Designing a nanobody against a DUF4180 protein

The target is a DUF4180 domain-containing protein from Nonomuraea, possibly just one domain of it: MDAVYVYEEDGEPLRGADDALDLIAAAWAAGAAWVAVPAHRLHDDFFRLHTGVAGEMAQKFVNYRRGLAIVGDVSRHAVAGSAFQAWVHESNRGSHLWFVDDLPGLAARLVPAGGGEAGTQASSR

The starting binder is a 115-residue nanobody: QVQLVESGGALVQPGGSLRLSCAASGFTSPPIRARWYRQAPGKEREWVAGMGIIGGRISYEDSVKGRFTISRDDARNTVYLQMNSLKPEDTAVYYCNVFSTERYWGQGTQVTVSS

Predicted structure:
């Protein structure tokens, strides 16, 4: 079963690989495979792909075999036809970076992680 | 049990300097980020400076950039805030904040900048 570590609701804006290392360390300390980060915690440069911030952060999570979930409304950044919208769609098909609306949605996406979890087949949608 | 104890707050004239210390003990999980916050009378607490202990990125609130320096002494488990060119608007209670698996706060140390 994949455990999720929910990151702090406030603090400095997160921007780049160095901040990703801190998040990964928090996941490791908590025994979690995923870090859920509220979207408003990310520096605006994360949502501007040409800055490299999102890519650098995502690459760290790939390298350290952890998942990063961005939680909340990113629609003002994912406008139709934008590079960010395309990247959200492509990332959500993968296994290391997800954009989800809320924590229940993240939990539902992680289920079923494997057989034997009796309660997971009765999940509500 | 986690304890954070701030010290170094004092009354100082404008243009002066102070060094705040935050001694940390009792962590069972390694600290991940260390921060200073401040709260002036009648205002909400605000973030001032922070450092990622693992990734090493240091950041400052705009009004203190160039005047304040956050640092850490690993051997002493202590985080510092060097405050130079102090202004009356820097008057506040300064709080140490350390994150590991959750947030921990000190009790605060008073800094007063007045002529």
């Amino acid at each position: 079963m994949d455990a999720v570590y929910v990151y702090e609701e406030d603090g400095e804006p997160l921007r780049g690989a160095d901040d990703a290392l801190d998040l990964i360390a928090a996941a490791w300390a908590a025994g979690a495979a995923w870090v859920a980060v509220p979207a408003h915690r990310l520096h605006d440069d994360f949502f501007r792909l040409h800055t490299g911030v999102a890519g650098e952060m995502a690459q760290k999570f790939v390298n350290y075999r952890r998942g990063l979930a961005i939680v909340g409304d990113v629609s003002r950044h994912a406008v139709a036809g934008s590079a960010f919208q395309a990247w959200v769609h492509e990332s959500n098909r993968g296994s290391h970076l997800w954009f989800v609306d809320d924590l229940p949605g993240l939990a539902a996406r992680l289920v079923p992680a494997g057989g034997g979890e009796a309660g997971t087949q009765a999940s509500s949608r | 049990q986690v304890q954070l104890v701030e010290s170094g707050g004092a009354l100082v004239q404008p243009g002066g300097s102070l060094r705040l210390s935050c001694a940390a003990s009792g962590f069972t999980s390694p600290p991940i980020r260390a921060r200073w916050y401040r709260q002036a009378p009648g205002k909400e607490r605000e973030w001032v400076a922070g450092m990622g202990i693992i990734g090493g990125r240091i950041s400052y609130e705009d009004s203190v950039k160039g005047r304040f320096t956050i640092s850490r002494d690993d051997a002493r488990n202590t985080v510092y805030l060097q405050m130079n060119s102090l202004k009356p608007e820097d008057t506040a209670v300064y709080y140490c904040n350390v994150f590991s698996t959750e947030r921990y706060w000190g009790q605060g140390t008073q800094v007063t900048v007045s002529s």

The target site combines a strand (Y5, V6), an acidic loop (Y7 to R15) and a helix (D18 to A30), with R41 nearby. The helix presents acidic D18, D19 and D22 alongside nonpolar L21, L23, A25 and A26. Numbering is sequential along each chain, not by an antibody scheme, and every substitution is in the binder. All structures and binding effects here are predicted, and none is measured.

What does I54->V/R103->S do to the starting design? It comes out far behind in the prediction. In CDR2, I54 lies against target L21 and D22, while R103 in CDR3 forms salt bridges with target E8 and D10. Valine is shorter and serine uncharged, so both patches may weaken, but the model cannot place the variant reliably.

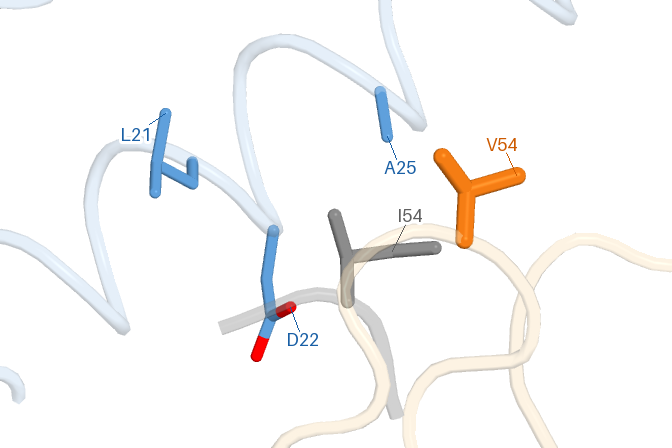
I54->V beside target L21, D22 and A25, with the old side chain gray, the new one orange and target residues blue. Throughout, dashed lines are the polar contacts of just the one model drawn; some don't hold up in repeat predictions, and the text doesn't count them.

How does I32->T/R57->D/S59->R fare? It ranks far lower, with no dependable bound structure. Threonine adds polarity where I32 in CDR1 meets target D22 and A25, and arginine adds bulk near target E12. The clearest suspect is the charge reversal at 57, which turns a salt bridge with target D19 into likely repulsion.

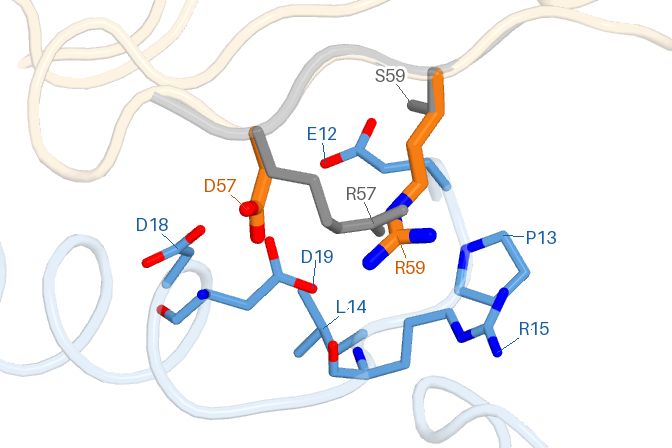
R57->D/S59->R overlaid on the earlier pose, near target E12, R15 and D19.

What about I32->P/S59->F? By the model, this variant is much less likely to bind. Proline constrains the CDR1 backbone beside the target helix, and phenylalanine replaces a serine that only grazes target E12. No clear pose emerges to show what goes wrong.

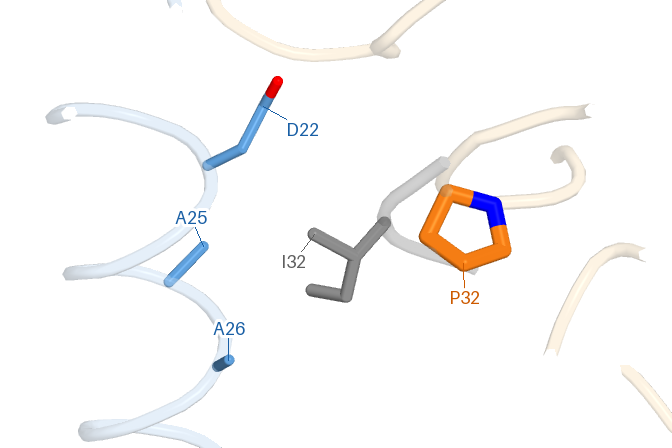
I32->P overlaid on the earlier pose, near target D22, A25 and A26.

Where does R33->P/I54->V/G55->S/R103->E land? It falls far behind in the prediction, its position on the target unresolved. Besides altering CDR2, it removes the salt bridges from R33 to target E12, D19 and D22, and puts a negative charge at 103, facing target E8 and D10. Either could be costly on so acidic a surface.

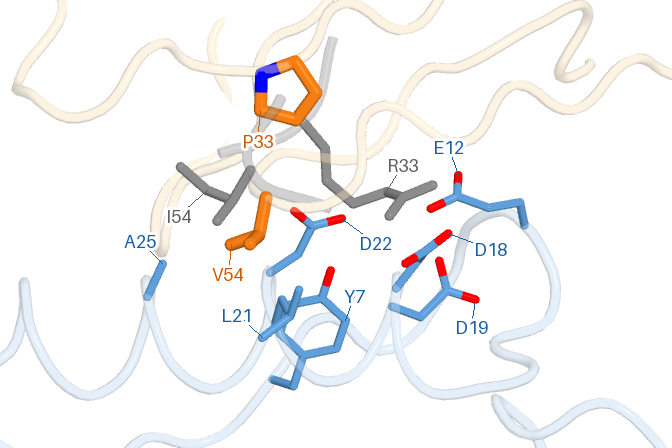
R33->P/I54->V overlaid on the earlier pose, near target E12, D19, L21 and D22.

How does R35->S/R57->S/T101->V compare? The model ranks it much lower and finds no firm placement. R35 pairs with target E8 and E12 despite the like charge of target R41 nearby, and R57 pairs with target D19. Losing these arginines probably matters more than changing T101, which only brushes target Y5 and A29.

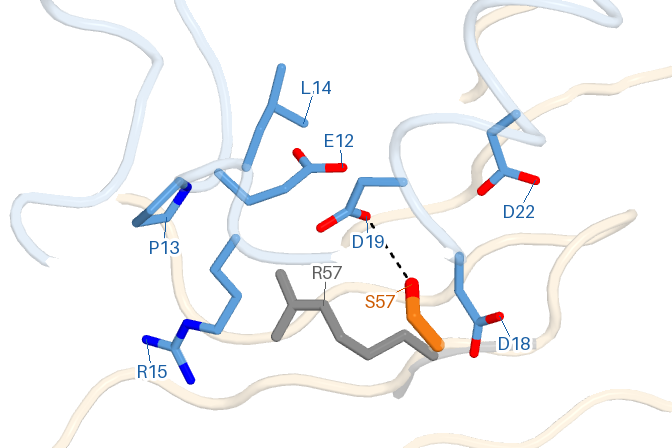
R57->S near target P13, R15 and D19.

What follows from I54->L/G55->L/F99->Y/R103->T? Binding becomes much less likely, by the model. The leucines reshape the stretch of CDR2 whose backbone hydrogen-bonds to target D22. Tyrosine adds a hydroxyl to the ring resting on target Y5 and A26, and threonine drops the charge at 103. With the pose uncertain, these effects cannot be separated.

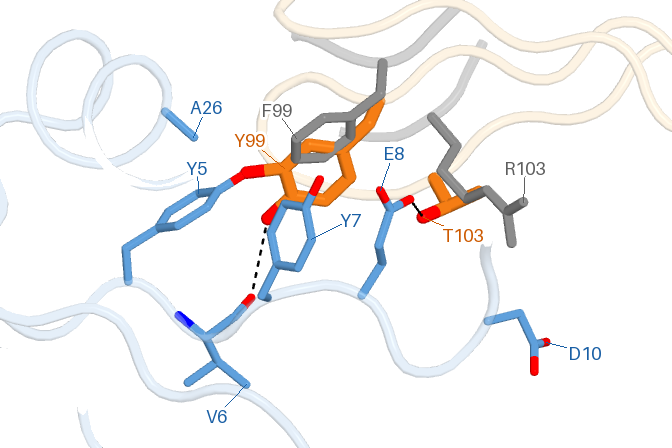
F99->Y/R103->T near target Y5, E8, D10 and A26.

What does G55->S/S59->F bring? It ranks far below the starting design. Serine adds a small polar side chain where the G55 backbone binds target D22, and phenylalanine adds a ring near target E12. The starting contacts do not explain why the model loses track of the pose.

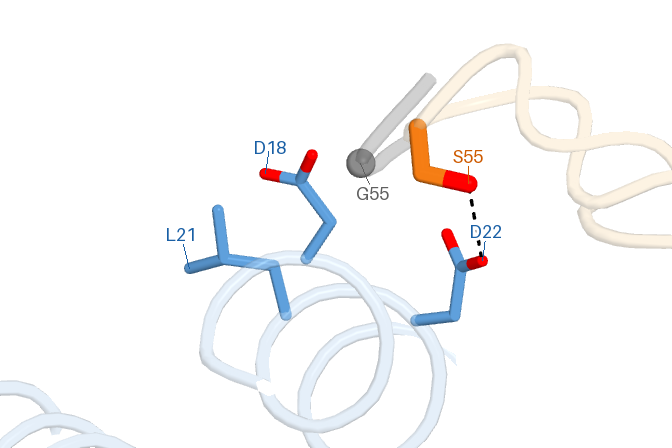
G55->S near target D18, L21 and D22.

And G55->A/E102->H? This pair comes out far behind in the prediction, without a trustworthy complex. E102 has no lasting contact with the target, while alanine restricts the backbone next to target D22. Lost flexibility is a possible cause, but an effect of histidine on CDR3 cannot be excluded.

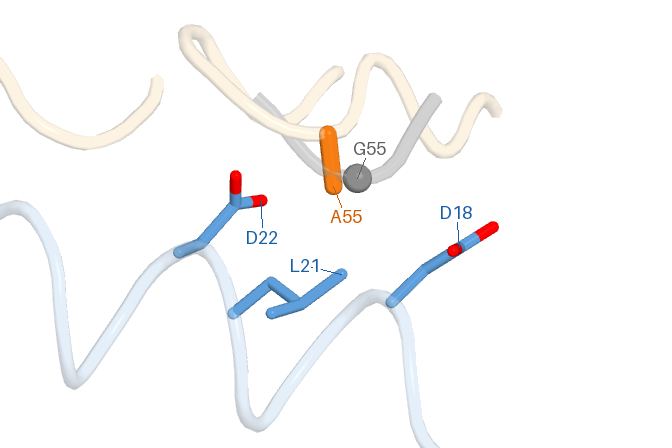
G55->A near target D18, L21 and D22.

What happens with I32->P/G55->S/T101->V? It comes out ahead in the prediction and becomes the running best. Where I32 met target D22 and A25, P32 nestles among Y5, Y7, D22, L23 and A26, between strand and helix. S55 keeps the backbone hydrogen bond to target D22, adds another to it and touches D18. V101 makes no lasting contact.

The surrounding interface shifts too. F99 reaches target V6 and R57 meets target D18, while R33 loses its salt bridge to target D22 and R57 its hydrogen bond to target P13. P32 and S55 each appeared in lower-ranked variants, so the gain seems to depend on the combination.

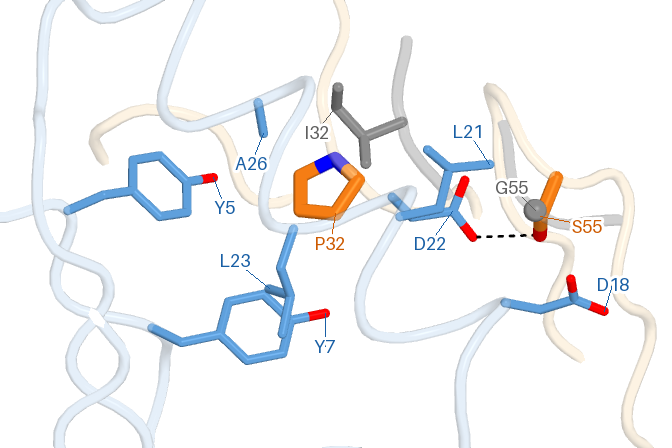
I32->P/G55->S among target Y5, Y7, D18, D22, L23 and A26.

How does G52->Q/F99->W do on this background? It ranks far lower, and its placement is unclear. F99 now lies along target Y5 through E8, and G52 just skims target D22. Both replacements are larger and may crowd the interface.

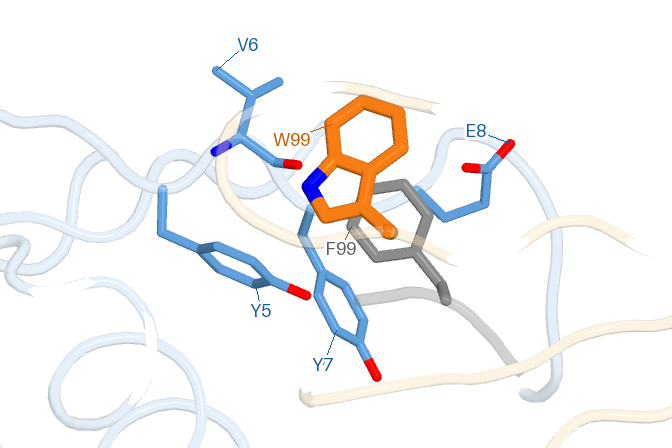
F99->W beside target Y5, V6, Y7 and E8.

What does I54->V/R103->S do when made on the current design? It ranks higher and is carried forward. V54 preserves the backbone hydrogen bond to target D22 and the contact with A25, while S103 trades salt bridges to target E8 and D10 for a hydrogen bond to E8. These contacts do not explain the gain. The same pair fell far behind in the first step, so its effect depends on the rest of the binder.

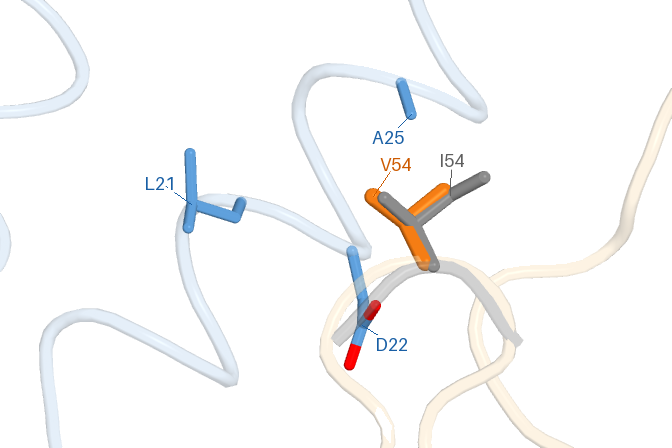
I54->V beside target L21, D22 and A25.

What comes of P30->E/G52->P/V54->G? The model finds it much less likely to bind and settles on no pose. Glutamate brings negative charge where P30 touches target A29, proline may bend CDR2, and glycine removes the side chain resting on target A25. Any of these could loosen the hold on the helix.

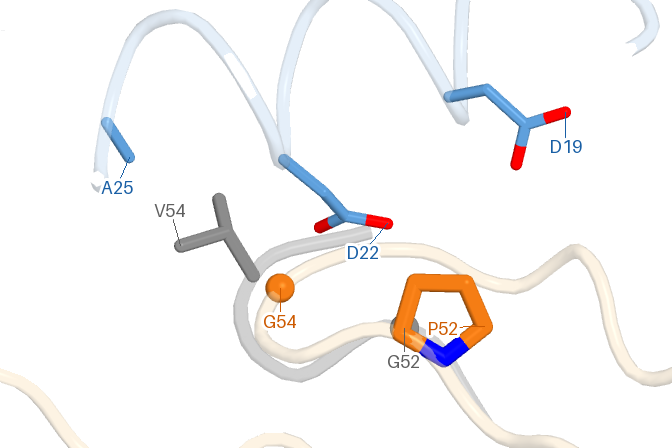
V54->G/G52->P overlaid on the earlier pose, near target D19, D22 and A25.

Where does V54->L/S55->Q/R57->Y rank? It ranks far below the running best, with no reliable structure. Longer side chains at 54 and 55 may disturb the hydrogen bonds to target D22, and tyrosine cannot replace the salt bridge from R57 to target D19.

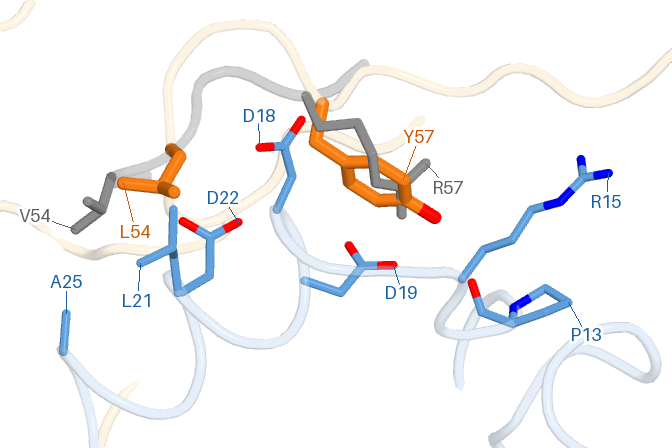
R57->Y/V54->L overlaid on the earlier pose, near target D18, D19, D22 and A25.

How about G50->N/R57->E/F99->L/S100->N? It finishes far behind in the prediction, its binding mode uncertain. Glutamate at 57 probably repels target D19, and leucine removes the aromatic ring along the target strand. The asparagines add bulk at 50, near target E12, and at 100, whose backbone hydrogen-bonds to target Y5.

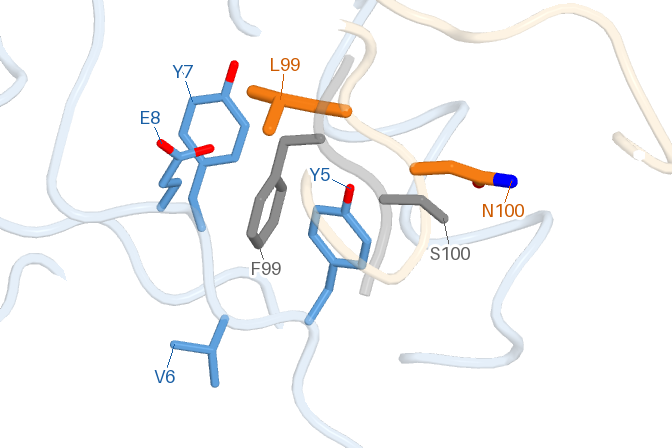
F99->L/S100->N overlaid on the earlier pose, beside target Y5 through E8.

What is the effect of P30->K/R33->N/S59->L/F99->W? The variant ranks much lower and cannot be placed with confidence. Asparagine gives up the salt bridges from R33 to target E12 and D19, and tryptophan again enlarges the ring beside the target strand. These are plausible causes, though the changes near target A29 (at 30) and E12 (at 59) may contribute.

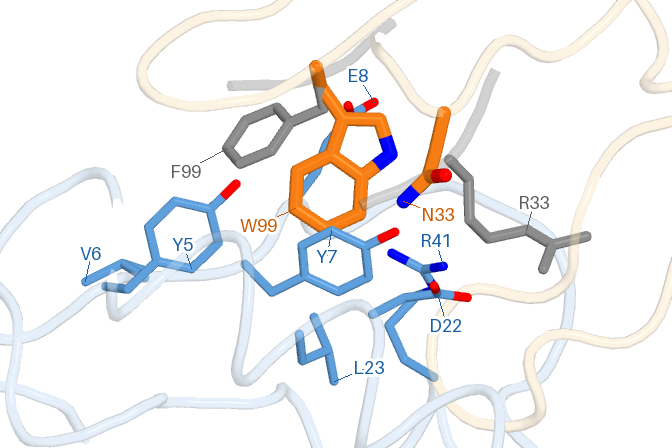
F99->W/R33->N overlaid on the earlier pose, near target Y5, Y7 and D22.

How does P30->L/A34->M/S59->F/S100->L turn out? By the model it is more likely to bind, and it takes over as the running best. L30 rests on target A25, where P30 touched A29. F59 lies against target E12, which serine only grazed, and framework W47 gains contact with target G11 and P13. L100 keeps the backbone hydrogen bond to target Y5, M34 has no stable target contact, and R33 regains its salt bridge to target D22. Better nonpolar coverage may explain the gain, though no one substitution can claim it.

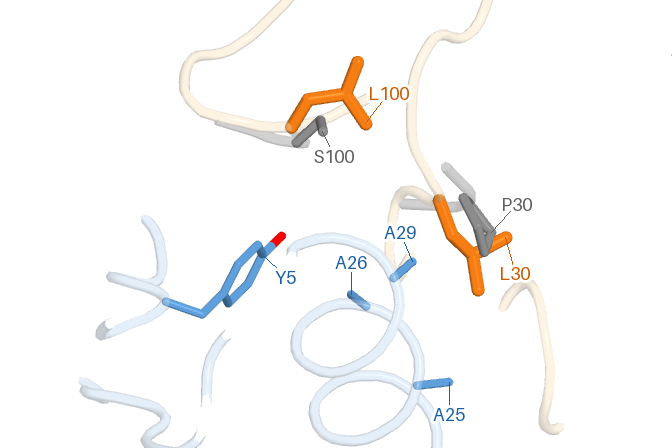
P30->L/S100->L near target Y5, A25, A26 and A29.

What does V54->L/F59->S change? It drops far behind in the prediction, leaving no clear pose. Leucine may fit poorly where V54 meets target L21 and A25, and serine withdraws the ring from target E12. Earlier running bests carried S59, which casts some suspicion on the leucine.

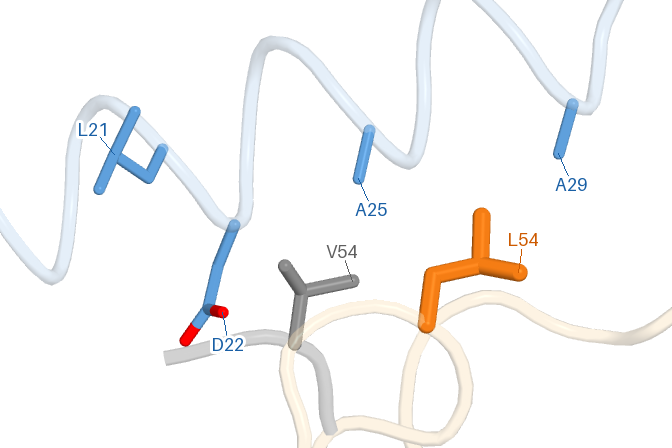
V54->L near target L21, D22 and A25.

And what of R35->Y/S55->N/F59->N? It ranks far lower, without a dependable complex. Tyrosine relieves the like-charge pairing with target R41 but forfeits the salt bridges to E8 and E12, probably a poor trade. The asparagines also replace the serine bonded to target D22 and the ring against target E12.

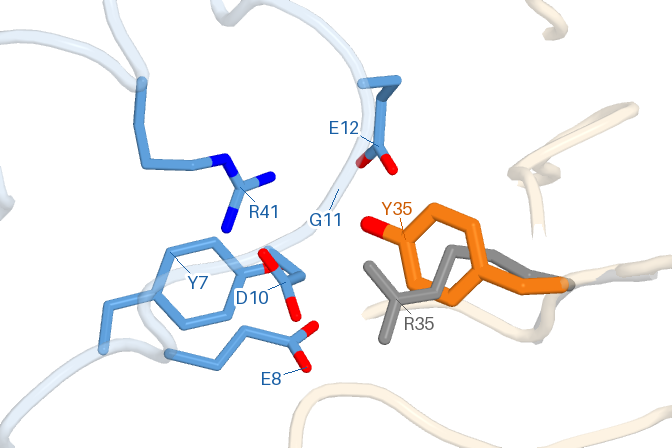
R35->Y overlaid on the earlier pose, near target E8, E12 and R41.

The best design overall carries P30->L/I32->P/A34->M/I54->V/G55->S/S59->F/S100->L/T101->V/R103->S. It ranks far higher than the start and has a confidently predicted interface.

Its sequence is: QVQLVESGGALVQPGGSLRLSCAASGFTSLPPRMRWYRQAPGKEREWVAGMGIVSGRIFYEDSVKGRFTISRDDARNTVYLQMNSLKPEDTAVYYCNVFLVESYWGQGTQVTVSS

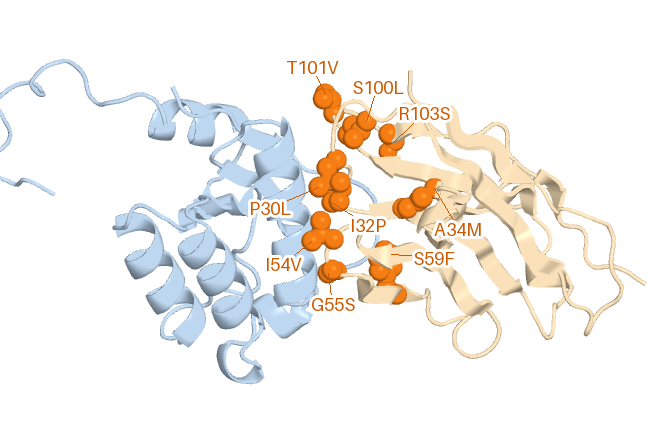
The final complex, with the target pale blue, the binder pale orange and side chains that differ from the start as orange spheres.

The predictions favor a binder that meets this target's acidic residues with arginines: R33 for target E12, D19 and D22, R35 for E8 and E12, and R57 for D19. Every variant replacing one of these ranks far lower, though always with other substitutions present. Positive charge is not needed everywhere, since serine serves at 103.

Around these charges, the predictions favor compact P32 between the target's strand and helix, nonpolar L30 and V54 on the helix, and small, polar S55 at target D22. Aromatic F99 lies along the strand, where the backbone of L100 bonds to target Y5, while W47 and F59 cover the loop around target E12. They disfavor variants with acidic residues facing the acidic patches, larger side chains at 52 or 55, leucine at 54, or a replacement for F99. Because the same substitutions can rank lower on one background and higher on another, these preferences are best applied as a set.